Designing a nanobody against a DUF3127 protein from Balneolaceae

The target is a DUF3127 domain-containing protein from the bacterial family Balneolaceae, and the sequence here may be just one domain of it. The binding site lies mostly on strands, with adjoining loops and a helical stretch, and it mixes tryptophans with charged and polar side chains.

Target sequence: MDLHITGKVIKILEEQSGKGKNGPWRKRDFILETPGEYPRKVCITQWGDQIDKNSVVQDETVTAFIDIQSREYKGNWYTDVKAWKIEKGAAAQGGEPADDVVIDFGAEGDDEAPF

Starting nanobody: QVQLVESGGGLVQAGGSLRLSCAVSGRDFSDLSMGWFRQAPGKEREFVAGISWSGKTKYVADSAKGRFTISRDNAKNSVYLQMDSLKPEDTALYYCAAQNGYFGPYPDEEGEYRYWGQGTQVTVSS

Modelled complex:
């Protein structure tokens, strides 16, 4: 089952990097806004050279193919929405993008706690 | 649906070599980062090696460094584990695993891998 979400890239956050137990890592988040009467904002993460291979551009409409998973840290659950493929443009022909499952959740503010 | 099929396991004497293969179908292989895990009797499944979707980034567990080499052939939709200088403690059921896209920060955690093979048995006699 491949999850995907279509929307407009409204913000691209600065790339972050660091060193973990498995060596250096890179990540970059972008904010996707879903279409329709009740737009939702979803923070989507790209890791490593995914940032370069599937780059996104401010204000473009894309379909992001995603995996969703959560990790527990000290009794709290943190959910990541990881993009593994980006397709440019809307999912639907001649109209609004196709409706997809959208995961709404509040922002998690801890940079290193979610594994 | 994504399917992973391992092969190449068997019985080998200590000091010998084996090459494991994993054939992948049901998705563009270039969209997948791959890993090998193993589970010895009575032990938890543990990470052995991983290779990113482009092949540019590789990880090898400390217990296998210098002895095992991971590689991939995107034209054949396959990932390989070359195992040299085998020891009896390498005896285990070896699993091929895959995740979509590039590795996150935890390529060695089995929870990061969405697709799993059935495993191939490697037995190293002393």
């Amino acid at each position: 089952m491949d999850l995907h979400i279509t929307g407009k890239v409204i913000k691209i956050l600065e790339e972050q990097s660091g060193k973990g137990k498995n060596g250096p890592w890179r990540k970059r988040d972008f904010i996707l806004e879903t279409p329709g009467e009740y737009p939702r904002k979803v923070c989507i993460t790209q890791w490593g050279d995914q940032i370069d291979k599937n780059s996104v551009v401010q204000d473009e409409t894309v379909t992001a193919f995603i995996d969703i998973q959560s990790r527990e840290y000290k009794g709290n659950w943190y959910t990541d929405v990881k993009a593994w493929k980006i397709e440019k443009g809307a999912a639907a022909q001649g109209g609004e993008p196709a409706d997809d499952v959208v995961i709404d959740f509040g922002a998690e503010g801890d940079d290193e706690a979610p594994f | 649906q994504v399917q992973l099929v391992e092969s190449g396991g068997g019985l080998v004497q200590a000091g010998g070599s084996l090459r494991l293969s994993c054939a992948v179908s049901g998705r563009d292989f270039s969209d997948l980062s791959m890993g090998w895990f193993r589970q010895a009797p009575g032990k938890e499944r543990e990470f052995v090696a991983g290779i990113s979707w482009s092949g540019k980034t590789k990880y090898v567990a400390d217990s296998a460094k210098g002895r095992f080499t991971i590689s991939r052939d995107n034209a054949k939709n396959s990932v390989y584990l070359q195992m040299d200088s085998l020891k009896p403690e390498d005896t285990a059921l070896y699993y091929c695993a895959a995740q979509n896209g590039y590795f996150g920060p935890y390529p060695d955690e089995e929870g990061e891998y969405r697709y799993w093979g059935q495993g191939t048995q490697v037995t190293v006699s002393s």

Residues are numbered sequentially along each chain, without an antibody numbering scheme. All structures and binding effects here come from building and assessing computer models, and none is measured.

At the start, the nanobody's first binding loop, CDR1, meets target D2 and W84, while CDR2 rests on the helical D49, Q50 and K53. The long CDR3 reaches target N22, W47, D67, Q69, R71 and K82, among others. Each variant is made from the current lead, initially this starting design, and compared with it.

Variant 1 is N100S/P105F/D108G. Binder N100 hydrogen bonds to target D67 and lies against W84, while binder P105 and D108 both hydrogen bond to target N22, the proline through its backbone. The combination is expected to hurt badly. No reliable bound structure emerges, so lost hydrogen bonds are only a possible cause, and no single mutation can be blamed.

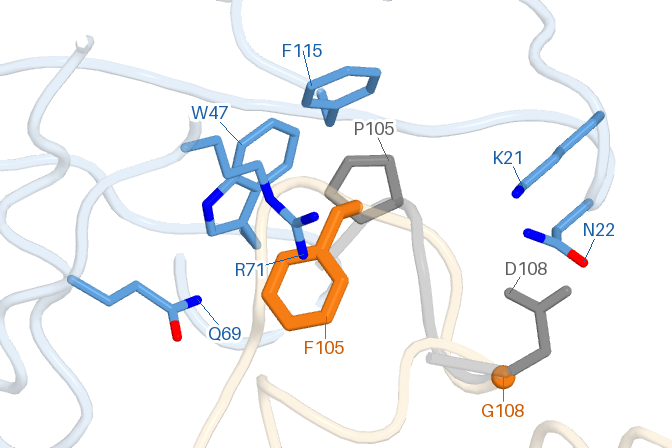
P105F and D108G are overlaid on the starting pose near target N22 and W47, with old side chains gray, new ones orange and target residues blue. Throughout, dashed lines are the polar contacts of just the one model drawn; the text follows the consensus of the predictions, so the two can differ.

Variant 2, G101Q, adds a side chain to a CDR3 glycine that just grazes target Q50 and W84. This is expected to be a much weaker binder, and its placement is uncertain. Glycine fits tight spaces and unusual backbone angles, and the loop may need one of those properties here.

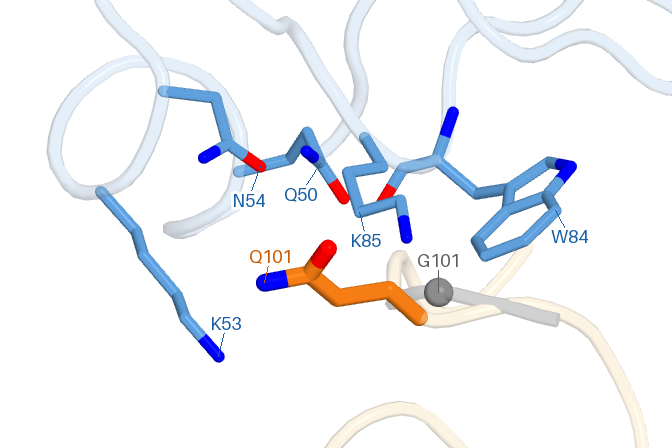
G101Q is overlaid on the starting pose near target Q50, K53 and W84.

Variant 3, S30A/G101Q, repeats that mutation and removes a CDR1 hydroxyl from a serine that brushes target K53. Again the expected loss is large, with no dependable pose. G101Q does comparable damage alone, so all we learn of S30A is that it offers no rescue.

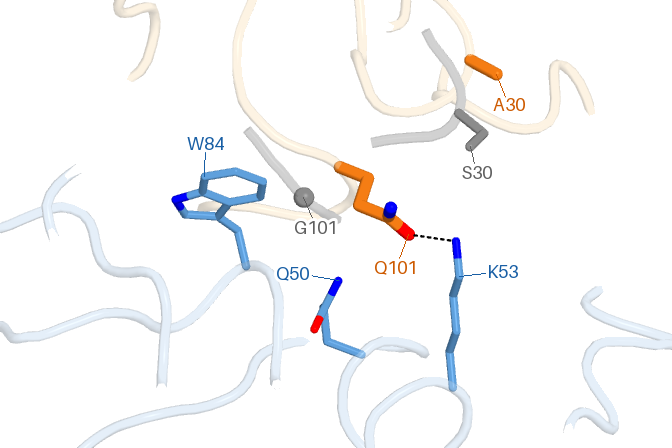
S30A and G101Q are shown with target Q50, K53 and W84.

Variant 4, N100R, replaces the asparagine that bonds to target D67, rests on W84 and holds K82 through its backbone. It is expected to hurt a great deal. Arginine looks like a natural partner for an aspartate, but without a trustworthy model of the complex, the contacts cannot explain why it fares poorly in this loop.

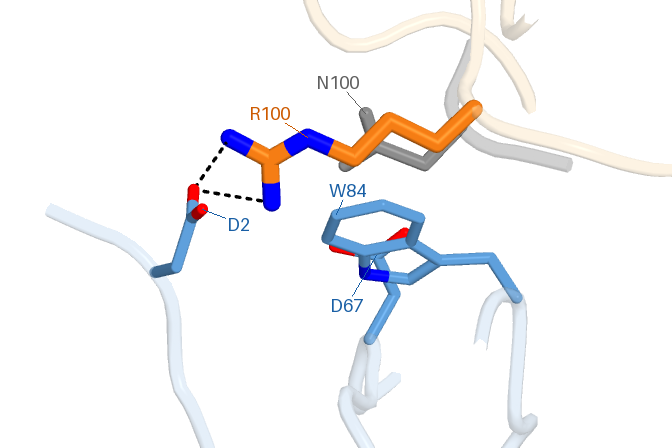
N100R is shown with target D2, D67 and W84.

Variant 5 is G101L/F103Y/D108Y. Binder G101 skims target Q50 and W84, binder F103 skims target W47, and binder D108 bonds to target N22. A much weaker binder is expected, and the model settles on no clear pose. A second replacement for G101 faring badly fits a need for glycine, though the other mutations could contribute.

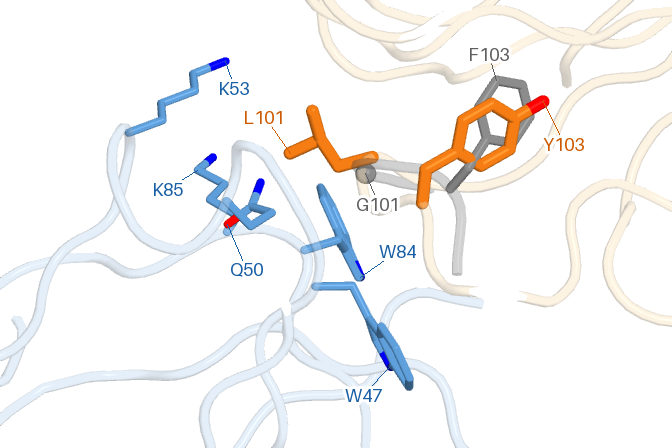
G101L and F103Y appear with target W47, Q50 and W84.

Variant 6 is R27H/F103H/E109T. Besides the lightly engaged F103, it changes two salt bridge partners: binder R27 pairs with target D2, and binder E109 with target R71. The set is expected to hurt severely and leaves the pose unresolved. Giving up two charge pairs is a plausible cause, since threonine is neutral and histidine usually is too.

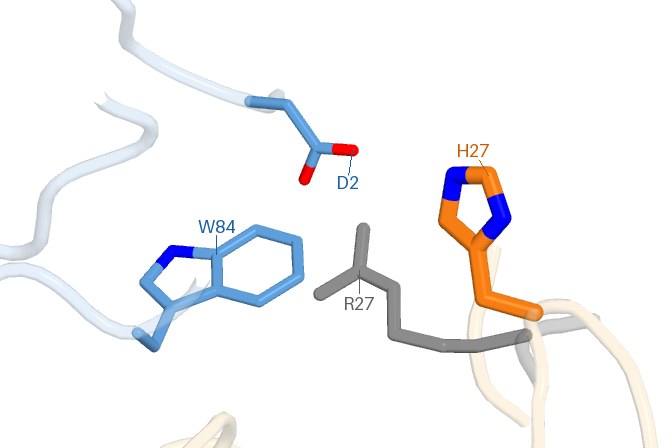
R27H is overlaid on the starting pose beside target D2 and W84.

Variant 7 is S54T/Y102G. Binder S54 sits at the edge of target D49, while binder Y102 lies across target W47, G48 and D49 and bonds to K82 through its backbone. The pair is expected to help, and this becomes the current lead. T54 now hydrogen bonds to target D49 and leans on K53, and G102 keeps the backbone bond. Removing the ring may let CDR2 settle closer, even though binder K56 ends up near the like charge of target K53. This comparison cannot divide the credit.

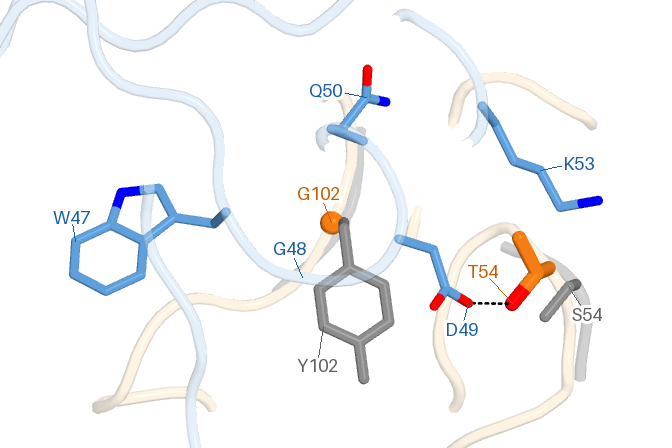
S54T and Y102G are shown with target W47, G48, D49 and K53.

Variant 8, Y115R, changes a residue at the end of CDR3 that has no lasting contact with the target. It is expected to be a weaker binder. The arginine finds no steady partner either, yet binder T54 loses touch with target K53, and binder P105 loses its bond to target N22. The effect seems indirect, perhaps because the tyrosine supports the loop's shape.

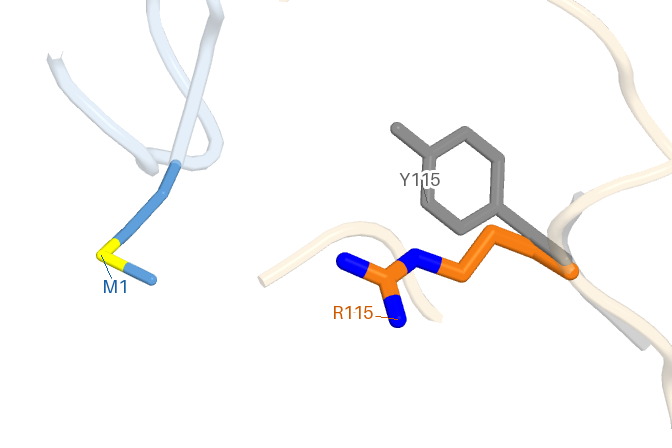
Y115R is shown with target M1.

Variant 9 is W53F/G104L/Y106R. Binder W53 covers target D49, Q50 and K53, binder G104 grazes target W47, and binder Y106 rests on target R71. Together the mutations are expected to hurt. F53 keeps the same neighbors and L104 presses on target W47 and K82, but R106 puts a positive charge beside target R71. Repulsion is a likely cost, and the bond from binder P105 to target N22 also disappears.

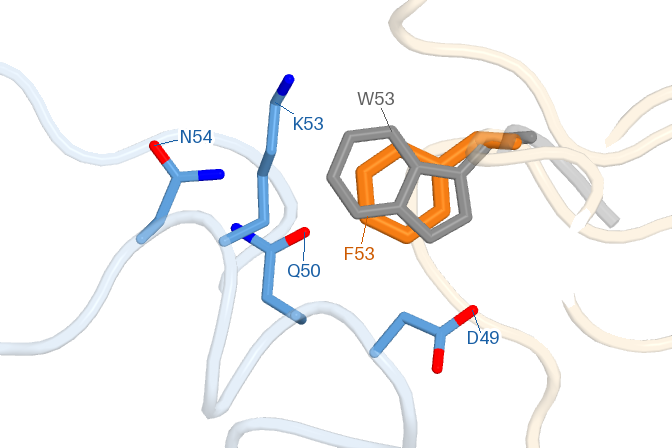
W53F is shown with target D49, Q50, K53 and N54.

Variant 10 is N100D/D108E/R114L. In the current lead, binder N100 bonds to target D67, binder D108 engages target K21 and N22, and binder R114 only brushes target D67 and I68. Predicted binding falls sharply, with no credible pose. Adding an acid and removing a base near target D67 could create repulsion, although D108E may matter too.

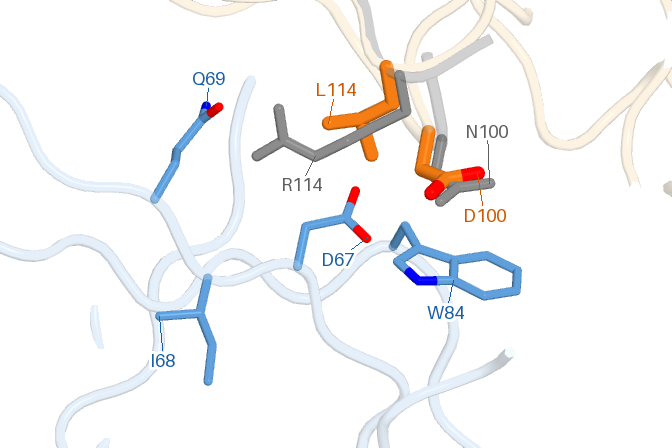
N100D and R114L appear with target D67, I68 and W84.

Variant 11 is Y59N/E112Y. Binder Y59 lies against target N22, and binder E112 both hydrogen bonds to target Q69 and forms a salt bridge with R71. This is expected to be a far weaker binder, and it cannot be placed reliably. Tyrosine cannot replace the charge pair and asparagine offers less surface than a ring, so either change may be responsible.

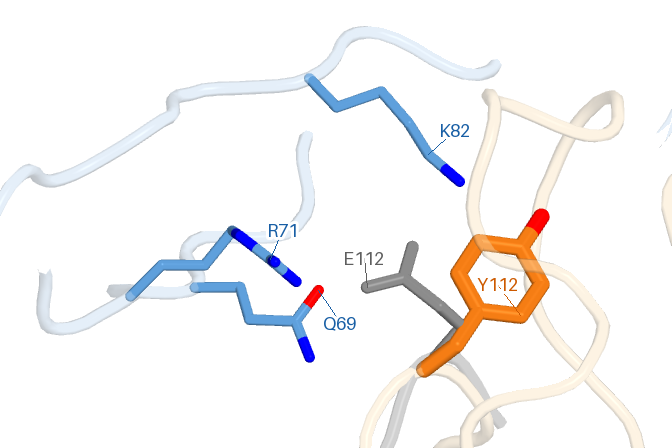
E112Y is shown with target Q69, R71 and K82.

Variant 12 is W53F alone, shrinking the ring that covers target D49, Q50 and K53. It is expected to be a stronger binder and becomes the current lead. Phenylalanine keeps all three contacts, while new hydrogen bonds join binder S52 to target D49 and the binder G102 backbone to target Q50. Target K53 loses its contact with binder T54 but is also clear of binder K56. The smaller ring probably allows a closer fit, which points to G104L, Y106R or both as the trouble in variant 9.

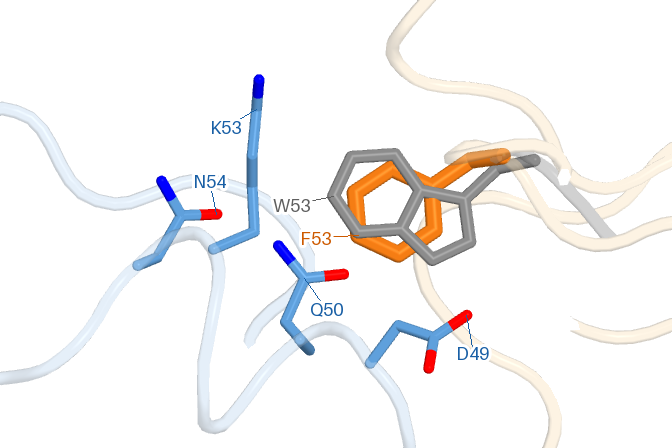
W53F on its own is shown with target D49, Q50 and K53.

Variant 13, G111S, alters a glycine that only just reaches target Q69. It is expected to make no real difference, and the current lead stays. The serine skims target Q69 and R71, suggesting room for a small side chain that has little to hold.

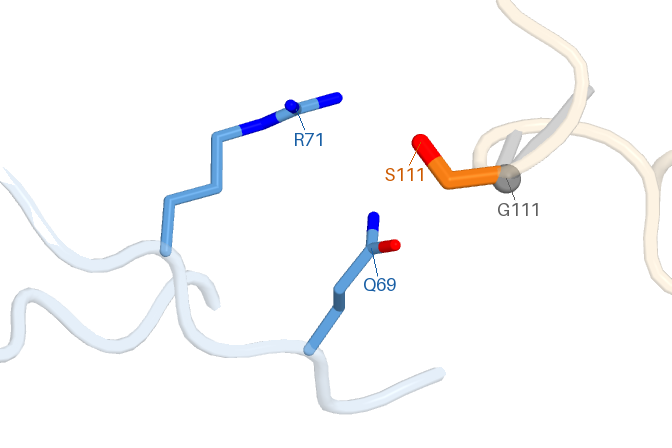
G111S is shown with target Q69 and R71.

Variant 14 is N100R/G104S/G111S. Binder N100 still bonds to target D67 and contacts K82 and W84, while the two glycines lightly touch target W47 and Q69. The trio is expected to help, and all three mutations enter the current lead. R100 forms salt bridges with target D2 and D67 and keeps the K82 and W84 contacts, though binder R27 leaves W84. S104 rests on target W47, and S111 hydrogen bonds to target Q69. Given variant 4, arginine's fit apparently depends on the accompanying serines, the earlier retained mutations, or both.

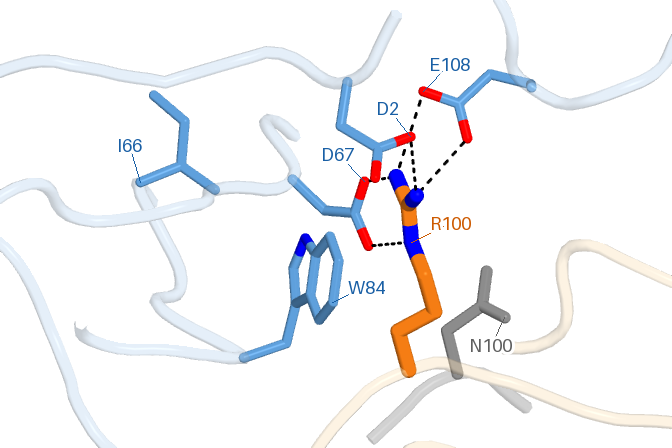
N100R appears with target D2, I66, D67 and W84.

Variant 15, G102Y, restores the original tyrosine where the glycine backbone now bonds to target Q50 and K82. The reversal is expected to hurt greatly. The ring takes up a different spot from its original one, against target D67, K82 and W84 with a hydrogen bond to D67, and binder P105 loses its bond to target N22. It may be crowding the patch that binder R100 uses.

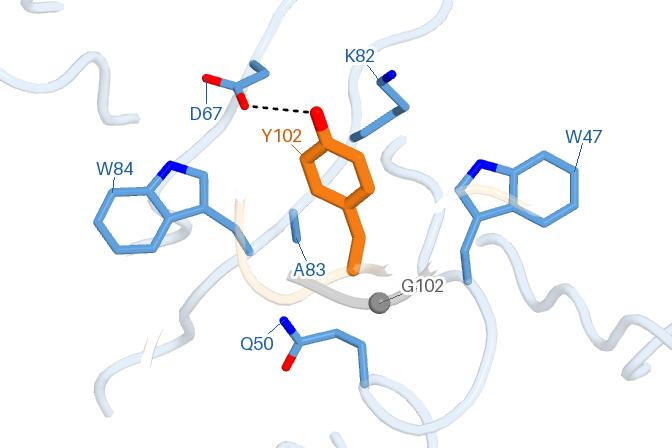
G102Y is shown with target Q50, D67, K82 and W84.

Variant 16, D31Y, replaces a CDR1 aspartate that lies against target W84. Binding is expected to stay about the same, so the mutation is not kept. Tyrosine touches both target W84 and K85, but the extra contact apparently adds little.

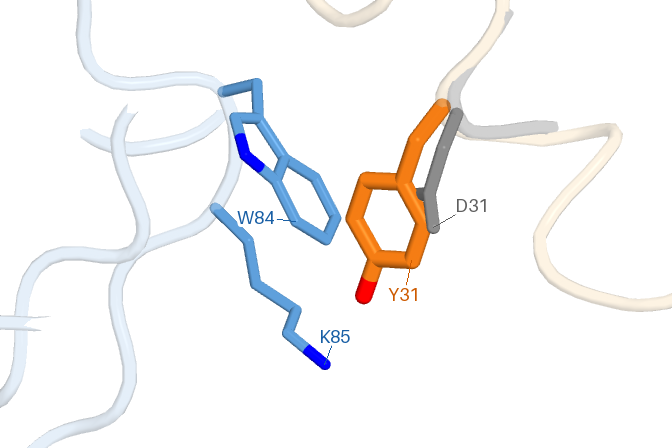
D31Y is shown with target W84 and K85.

The best design overall is variant 14, which carries W53F/S54T/N100R/Y102G/G104S/G111S. Its interface is modelled with confidence, and it is expected to be a much stronger binder than the starting nanobody.

Final sequence: QVQLVESGGGLVQAGGSLRLSCAVSGRDFSDLSMGWFRQAPGKEREFVAGISFTGKTKYVADSAKGRFTISRDNAKNSVYLQMDSLKPEDTALYYCAAQRGGFSPYPDEESEYRYWGQGTQVTVSS

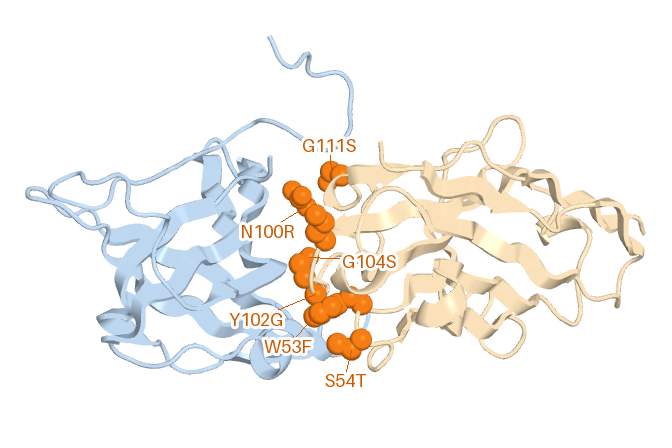
The whole final complex shows the target in pale blue and the binder in pale orange, with side chains that differ from the start as orange spheres.

For this target, the predictions favor a binder that matches its charges patch by patch. Binder arginines at 27, 100 and 114 meet target D2 and D67, while binder acids at 108, 109 and 112 meet target K21 and R71. At the target's helix, they favor phenylalanine over tryptophan at binder 53, with hydroxyls at 52, 54 and 57 bonding to target D49.

They also favor small residues in the middle of CDR3: glycine at 101 and 102, with S104 and P105 against target W47 and backbone bonds reaching target N22, Q50 and K82. Arginine at binder 100 is favored only in the remodelled setting, while positions 31 and 111 tolerate the changes tried. The models argue against bulk at binder 101 or 102 and against arginine in place of Y115. Less certainly, since those mutations come in groups, they also warn against breaking salt bridges or placing like charges beside target D67 and R71.